Student: The target is a DUF507 domain-containing protein from Bradymonadaceae: MRLYKGQVPVVAAEITRSLIASGDLEVEDANIVEVERDIESVLNEYIRLDRELNSEAREIQSDQGGGFGRIKTRLAKQKGVEDLKDDPVGFIIAQLIDIFFHSNFVEEVYADDREMRTKLKPMLEKYMKVQEQLDSEVRDKIKNLTEGSRDWDVEYQKAMERIKRTKNLE

The starting binder is a nanobody: EVKLVESGGGLVQPGGSLRLSCAASGSDEIFIFMGWYRQTPGKQRDLVADIFDNGGTIYGDSVKGRFTISRDNTKNTVYLQMNSLKPEDTAVYYCYGLLAFSGKYWGQGTQVTVSS

Structure prediction before any mutation:
């Protein structure tokens, strides 16, 4: 799962407005934009942390060898953010719930943690599963090629890069 | 290319009514939500109303009970019925919409003037 920087404003807008419309957050009209910015800050911090973790894991792999995924998991544990790798949606939801209770711009939170997670999870997964959705679309377009062939790898990469540019994904 | 085109603005007397329309074109995606903002000179855009693809709505406090937002997904169009209009409703009204993968879109705005 992956969150792209270009998605951040869209995700923040959907979460803010959906939770207000459902009655789970009470926010004054003048402060709706500020709550969107609070959510954007959580999402941008997640992206920043994930990029830093990836960069450090690449350096260790280059210097010491080993599997990237295993190195990243170990680094996440050392930094106290192990859910960032293993359950990125759950990690973000925890940060969102925290900011809702501490933001000066949220008047009241009416949903409990369980209700909030149930609502936030599908909204986040819709955006963070973009790679899986694009993968399915590309595979359908090139299904006449044998997966694992050189031609398949080349056409897959070309189609994926084209779609990402069109959708403003990093 | 996604476009939002507003229509229905104009001059109306206090207590009158006006109906705005915003037609979306250039995308096969369904908007997560569409809505209206308004802006007076020198101020930020204020939320007027949102409507979600599932029918959920948000109204700004100053328009609750007077304005009704609706949408027709088959025409990719959102409507704002404005009743009991007041001089303070005078503004440029902007349509906007959110697409999950293509982002936020704004119309060019339509002027609403409430004056004797």
């Amino acid at each position: 799962m992956r969150l792209y920087k270009g998605q951040v404003p869209v995700v923040a807008a959907e979460i803010t407005r959906s939770l207000i419309a459902s009655g789970d957050l009470e926010v004054e009209d003048a402060n709706i934009v500020e709550v969107e910015r609070d959510i954007e800050s959580v999402l941008n911090e997640y992206i920043r942390l994930d990029r830093e973790l990836n960069s450090e894991a690449r350096e260790i792999q280059s210097d010491q060898g080993g599997g990237f995924g295993r190195i990243k998991t170990r680094l996440a544990k050392q930094k106290g953010v192990e859910d960032l790798k293993d359950d990125p949606v759950g990690f973000i939801i925890a940060q969102l719930i925290d900011i809702f209770f501490h933001s000066n711009f949220v008047e009241e939170v009416y949903a409990d943690d369980r209700e909030m997670r149930t609502k936030l999870k599908p909204m986040l997964e819709k955006y963070m599963k973009v790679q899986e959705q694009l993968d399915s679309e590309v595979r359908d377009k090139i299904k006449n090629l044998t997966e694992g062939s050189r031609d398949w790898d080349v056409e897959y990469q070309k189609a994926m890069e084209r779609i990402k540019r069109t959708k403003n994904l990093e | 290319e996604v476009k939002l085109v507003e229509s229905g603005g104009g001059l109306v007397q206090p207590g009158g009514s006006l109906r705005l329309s915003c037609a979306a074109s250039g995308s096969d995606e369904i908007f997560i939500f569409m809505g209206w903002y308004r802006q007076t000179p020198g101020k930020q855009r204020d939320l007027v109303a949102d409507i979600f693809d599932n029918g959920g709505t948000i109204y700004g406090d100053s328009v609750k009970g007077r304005f009704t937002i609706s949408r027709d997904n088959t025409k990719n169009t959102v409507y704002l019925q404005m009743n009991s209009l007041k001089p303070e409703d005078t503004a440029v009204y902007y349509c906007y919409g959110l697409l999950a993968f293509s982002g936020k879109y704004w119309g060019q705005g339509t002027q609403v003037t409430v004056s004797s």

Where do they meet?

Tutor: Every structure and change in binding here is predicted rather than measured. Numbering is sequential along each chain, not an antibody scheme. The site is mostly helical. Target R17 forms a salt bridge with binder D50, hydrogen-bonds to Y37 and Y96, and lies against F33, F52 and I58. The binder's CDR3 loop reaches target P9, V10, E14, E36, Y127 and V130.

Student: Is L98N a change I'd regret ordering?

Tutor: Probably; predicted binding gets worse. In CDR3, L98 rests against target V10 and E14. Asparagine gives no reliable pose, perhaps because its amide replaces a nonpolar contact poorly. The starting design remains the parent sequence, the one each change is made on and compared with.

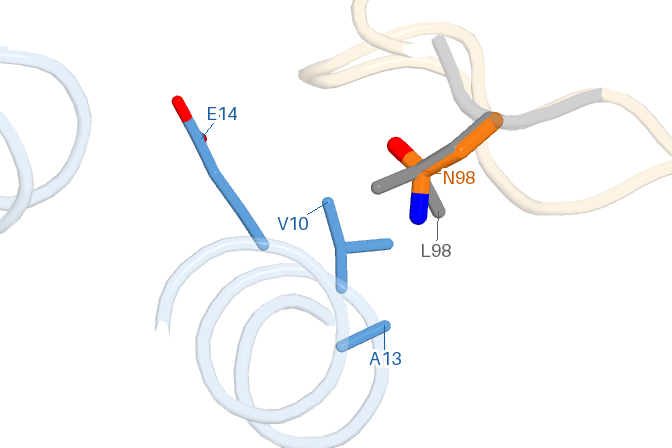
L98N is overlaid on the earlier pose, with the old side chain gray, the new one orange and target V10, A13 and E14 blue. Only one of the repeated predictions is pictured each time, with dashes for its possible hydrogen bonds; some don't hold up in repeat predictions, and the text doesn't count them.

Student: Does binding rise after K104A?

Tutor: No, it is predicted to stay about flat. K104 in CDR3 touches target P9 and forms a salt bridge with E36. Alanine keeps neither contact, which suggests they contribute little. The change is not kept.

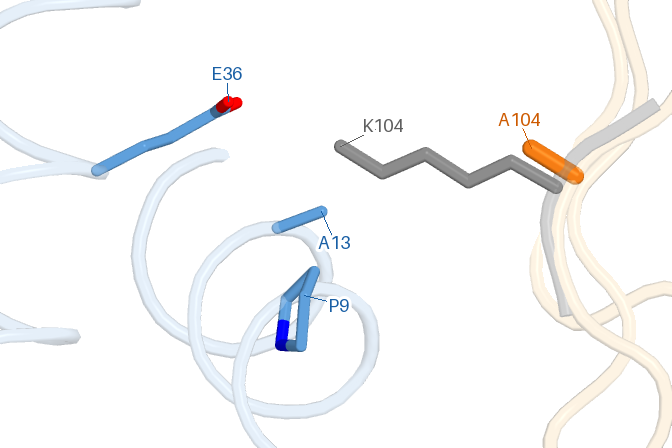
K104A is shown with target P9, A13 and E36.

Student: What is the expected effect of L98Q?

Tutor: It is expected to diminish binding. Leucine's fit against target V10 and E14 gives way to an uncertain pose. A longer amide also fares poorly, pointing to polarity as the problem, so L98 stays.

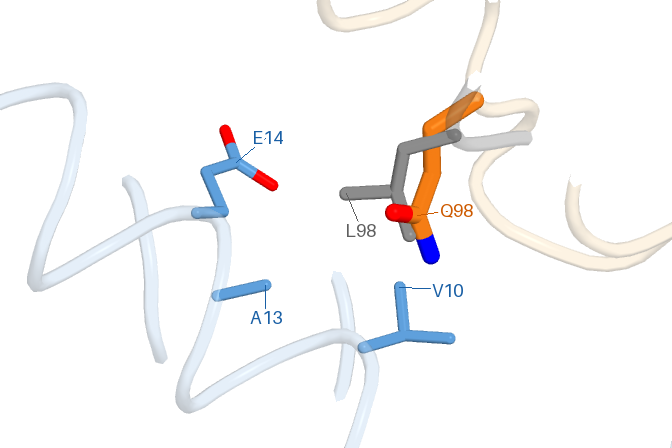
L98Q is shown with target V10, A13 and E14.

Student: Suppose G103H is introduced. What happens?

Tutor: Modelled binding weakens. G103 in CDR3 only grazes target V10, and with histidine the binder has no dependable placement. The loop may need glycine's small size or backbone freedom, and it keeps G103.

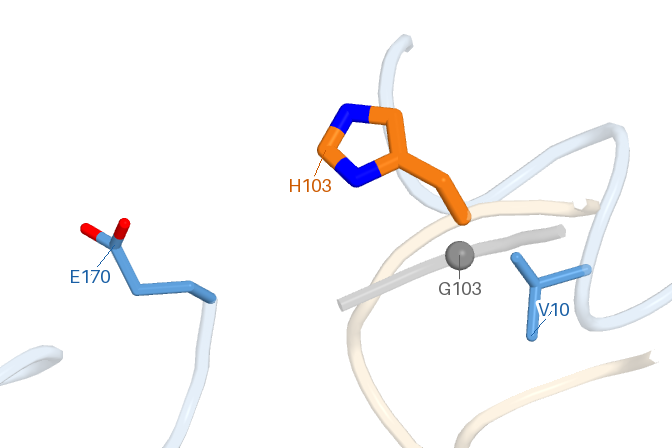
G103H is shown with target V10 and E170.

Student: How would you categorise Y96K?

Tutor: As affinity-reducing, in the prediction. Y96 in CDR3 hydrogen-bonds to target R17, whereas lysine leaves the pose unresolved. A positive charge beside arginine is plausibly repulsive. Tyrosine stays.

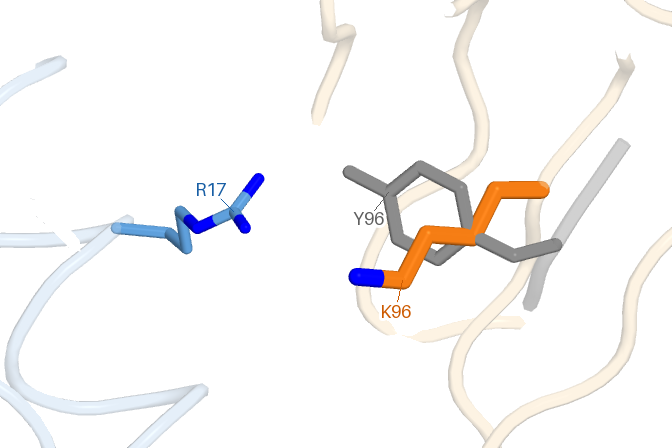
Y96K is shown with target R17.

Student: Would I regret ordering D50E?

Tutor: No, it improves predicted binding. Both acids at this CDR2 position form a salt bridge with target R17, so the contact alone doesn't explain the gain. Glutamate's extra methylene may allow better geometry. D50E enters the parent sequence.

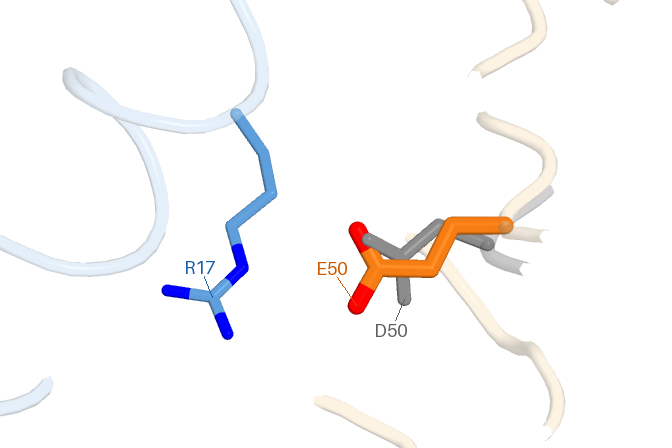
D50E is shown with target R17.

Student: Does binding rise after I32M?

Tutor: No, it is computed to fall sharply. The binder's I32, in CDR1, sits against target E14, while methionine yields no trustworthy pose. A compact, branched side chain may fit better than a long, flexible one. Isoleucine is retained.

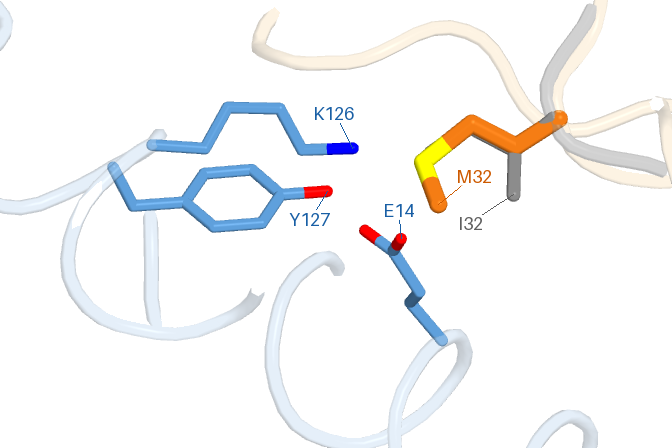
I32M is overlaid on the earlier pose beside target E14, K126 and Y127.

Student: Briefly, what should I expect from F101Y?

Tutor: It is expected to enhance binding. F101 in CDR3 leans on target V130. Tyrosine, which adds a hydroxyl, only brushes that residue, but binder F33 gains contact with target A13. The benefit may come from a small shift in how the binder sits. F101Y joins D50E in the parent sequence.

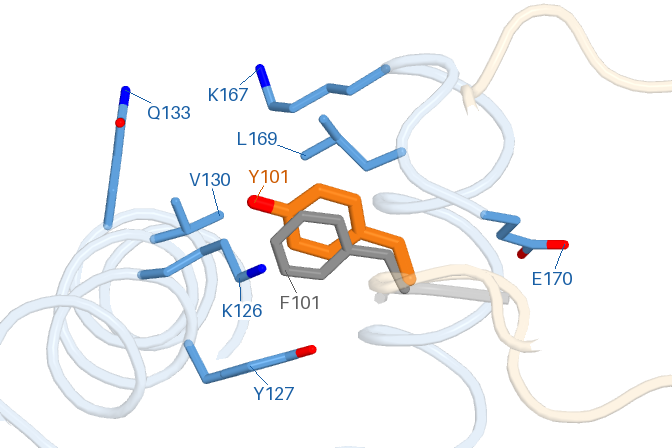
F101Y is shown with target residues including Y127, V130, Q133 and K167.

Student: What would happen with E50L?

Tutor: Predicted binding would weaken greatly. Leucine still touches target R17 but cannot form the salt bridge, and binder F33 loses target A13. Since both aspartate and glutamate make that bridge, charge seems to be what matters. E50 stays.

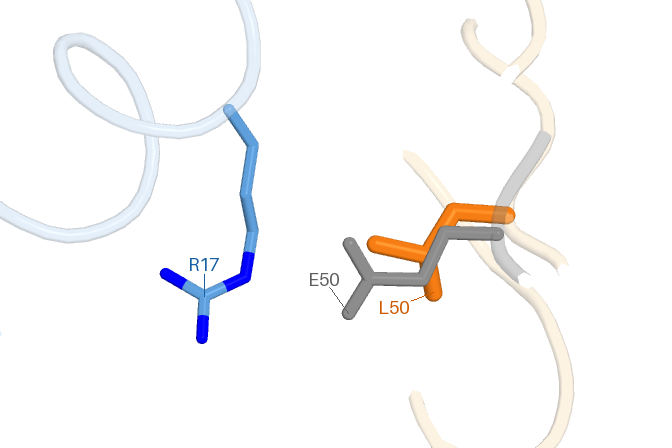
E50L is shown with target R17.

Student: Is F52P affinity-enhancing, affinity-reducing or neutral?

Tutor: Strongly affinity-reducing, as modelled. F52 in CDR2 covers target R17, S18 and A21, but with proline no clear pose emerges. Proline offers less surface and may distort the backbone, so it is not adopted.

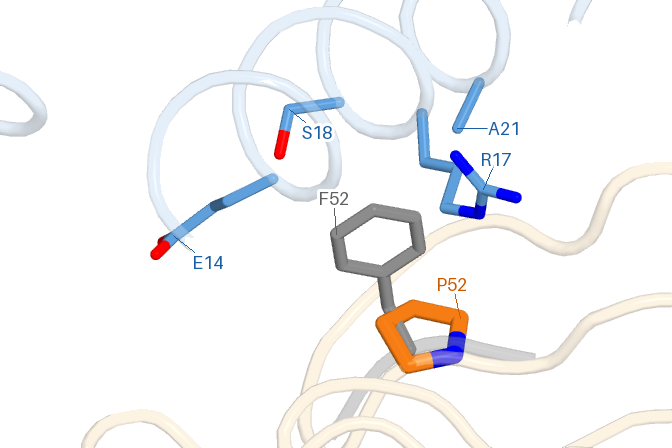
F52P is shown with target E14, R17, S18 and A21.

Student: Is G103L something I'd regret ordering?

Tutor: Probably; predicted binding gets much worse. Glycine's glancing contact with target V10 is replaced by an unsettled pose. As with histidine, crowding or backbone strain is a reasonable guess. The parent sequence is unchanged.

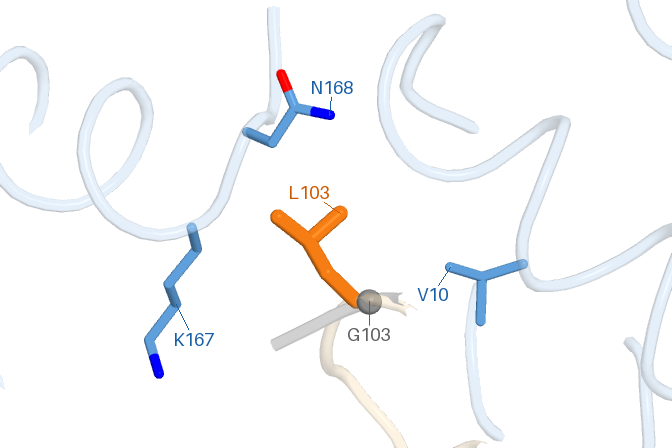
G103L is shown with target V10, K167 and N168.

Student: Determine whether binding rises after D28Y.

Tutor: No, it falls in the prediction. Neither residue at this CDR1 position holds a steady contact with the target, yet binder F33 loses target A13. The effect may be indirect, through the loop's shape. D28 remains.

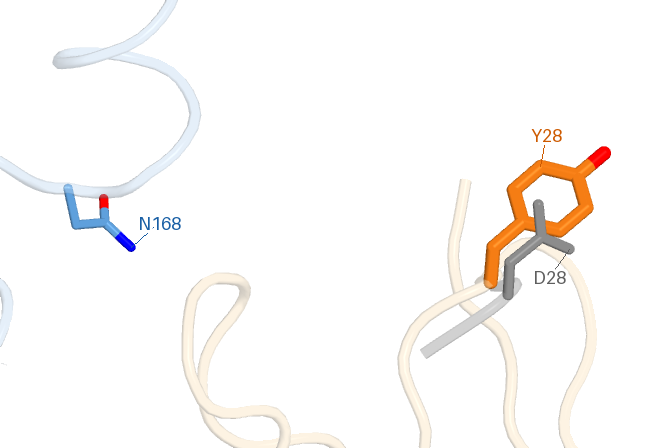
D28Y is shown with target N168.

Student: What effect is expected from F33E?

Tutor: It is expected to diminish binding greatly. The F33 ring in CDR1 lies against target A13 and R17, and glutamate gives no convincing pose. An opposite charge near arginine apparently cannot replace that broad surface, so F33 stays.

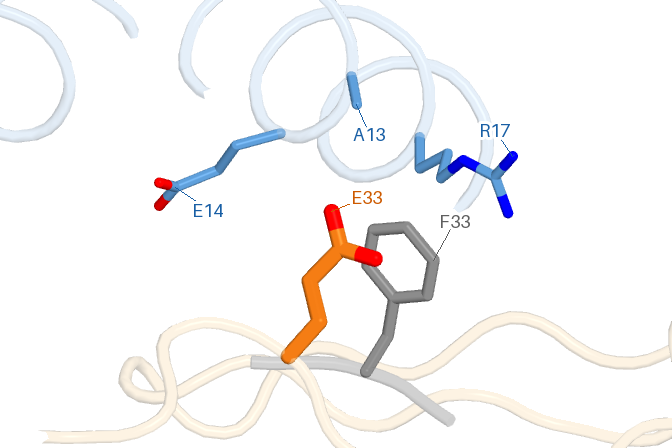
F33E is shown with target A13, E14 and R17.

Student: Suppose the change is F33L. What happens to binding?

Tutor: It is predicted to weaken severely. Leucine keeps target R17 but loses A13, and binder L98 loses target E14. Being nonpolar seems insufficient here without the ring's size and flatness. The change is dropped.

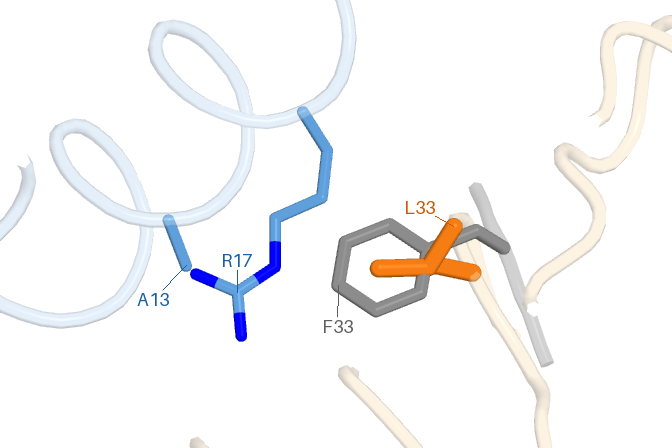
F33L is shown with target A13 and R17.

Student: Which category does E29G fall into?

Tutor: It is computed to be strongly affinity-reducing. Binder E29 in CDR1 has no lasting target contact, yet glycine leaves the pose uncertain. The contacts don't explain this, though glycine might loosen the loop. E29 is kept.

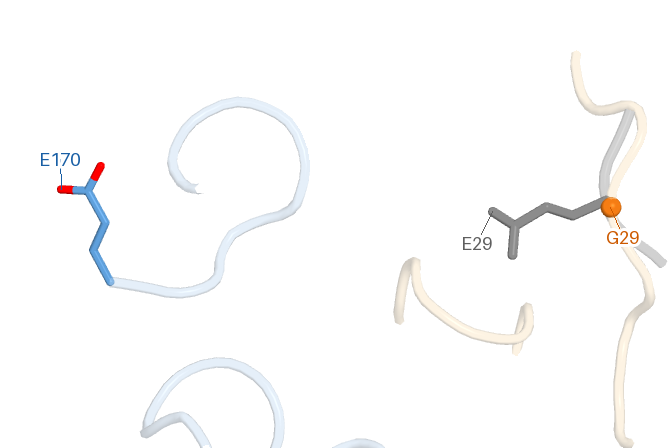
E29G is shown with target E170.

Student: Would I regret ordering F52L?

Tutor: No, predicted binding improves, and F52L enters the parent sequence. Leucine meets target R17, S18 and A21 just as phenylalanine does, so the reason is unclear. It may fit the helix more comfortably, without proline's backbone constraint.

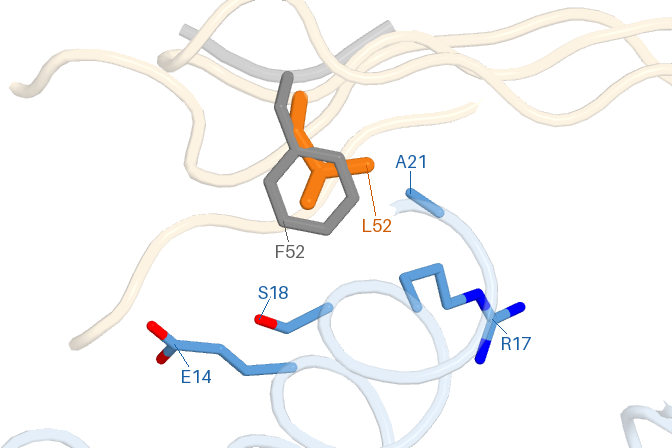
F52L is shown with target E14, R17, S18 and A21.

Student: Which design is best overall?

Tutor: D50E+F52L+F101Y, which has a confidently modelled interface and is predicted to bind far better than the start: EVKLVESGGGLVQPGGSLRLSCAASGSDEIFIFMGWYRQTPGKQRDLVAEILDNGGTIYGDSVKGRFTISRDNTKNTVYLQMNSLKPEDTAVYYCYGLLAYSGKYWGQGTQVTVSS

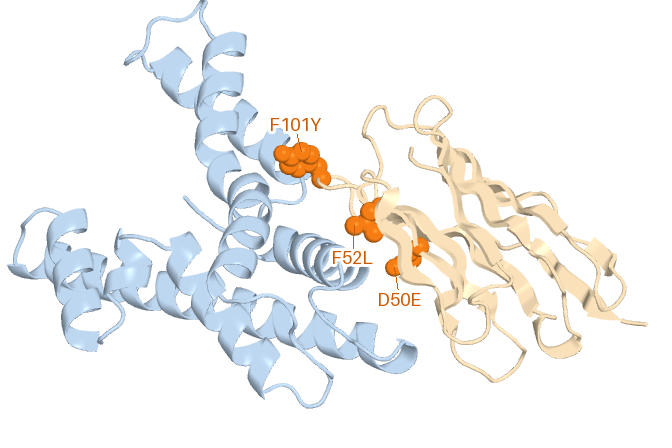
The final complex shows the target in pale blue, the binder in pale orange and the side chains of D50E+F52L+F101Y as orange spheres.

Student: What does this target want from a binder?

Tutor: The predictions favor surrounding target R17 with an acid at binder position 50, preferably glutamate, an aromatic ring at 33 and a hydrogen-bonding tyrosine at 96. Position 52 prefers leucine among the residues tried. Binder Y37 and I58 also meet that arginine, but are untested.

Nearby, they favor binder I32 against target E14, and nonpolar L98 against target V10, A13 and E14. Tyrosine is preferred at 101, where it meets target K167 in the final design. The salt bridge from binder K104 appears dispensable.

They argue against amides at 98, lysine at 96, proline at 52, methionine at 32 and bulk at 103, and against losing the charge at 50 or the ring at 33. They also favor keeping binder D28 and E29, even though neither steadily touches the target.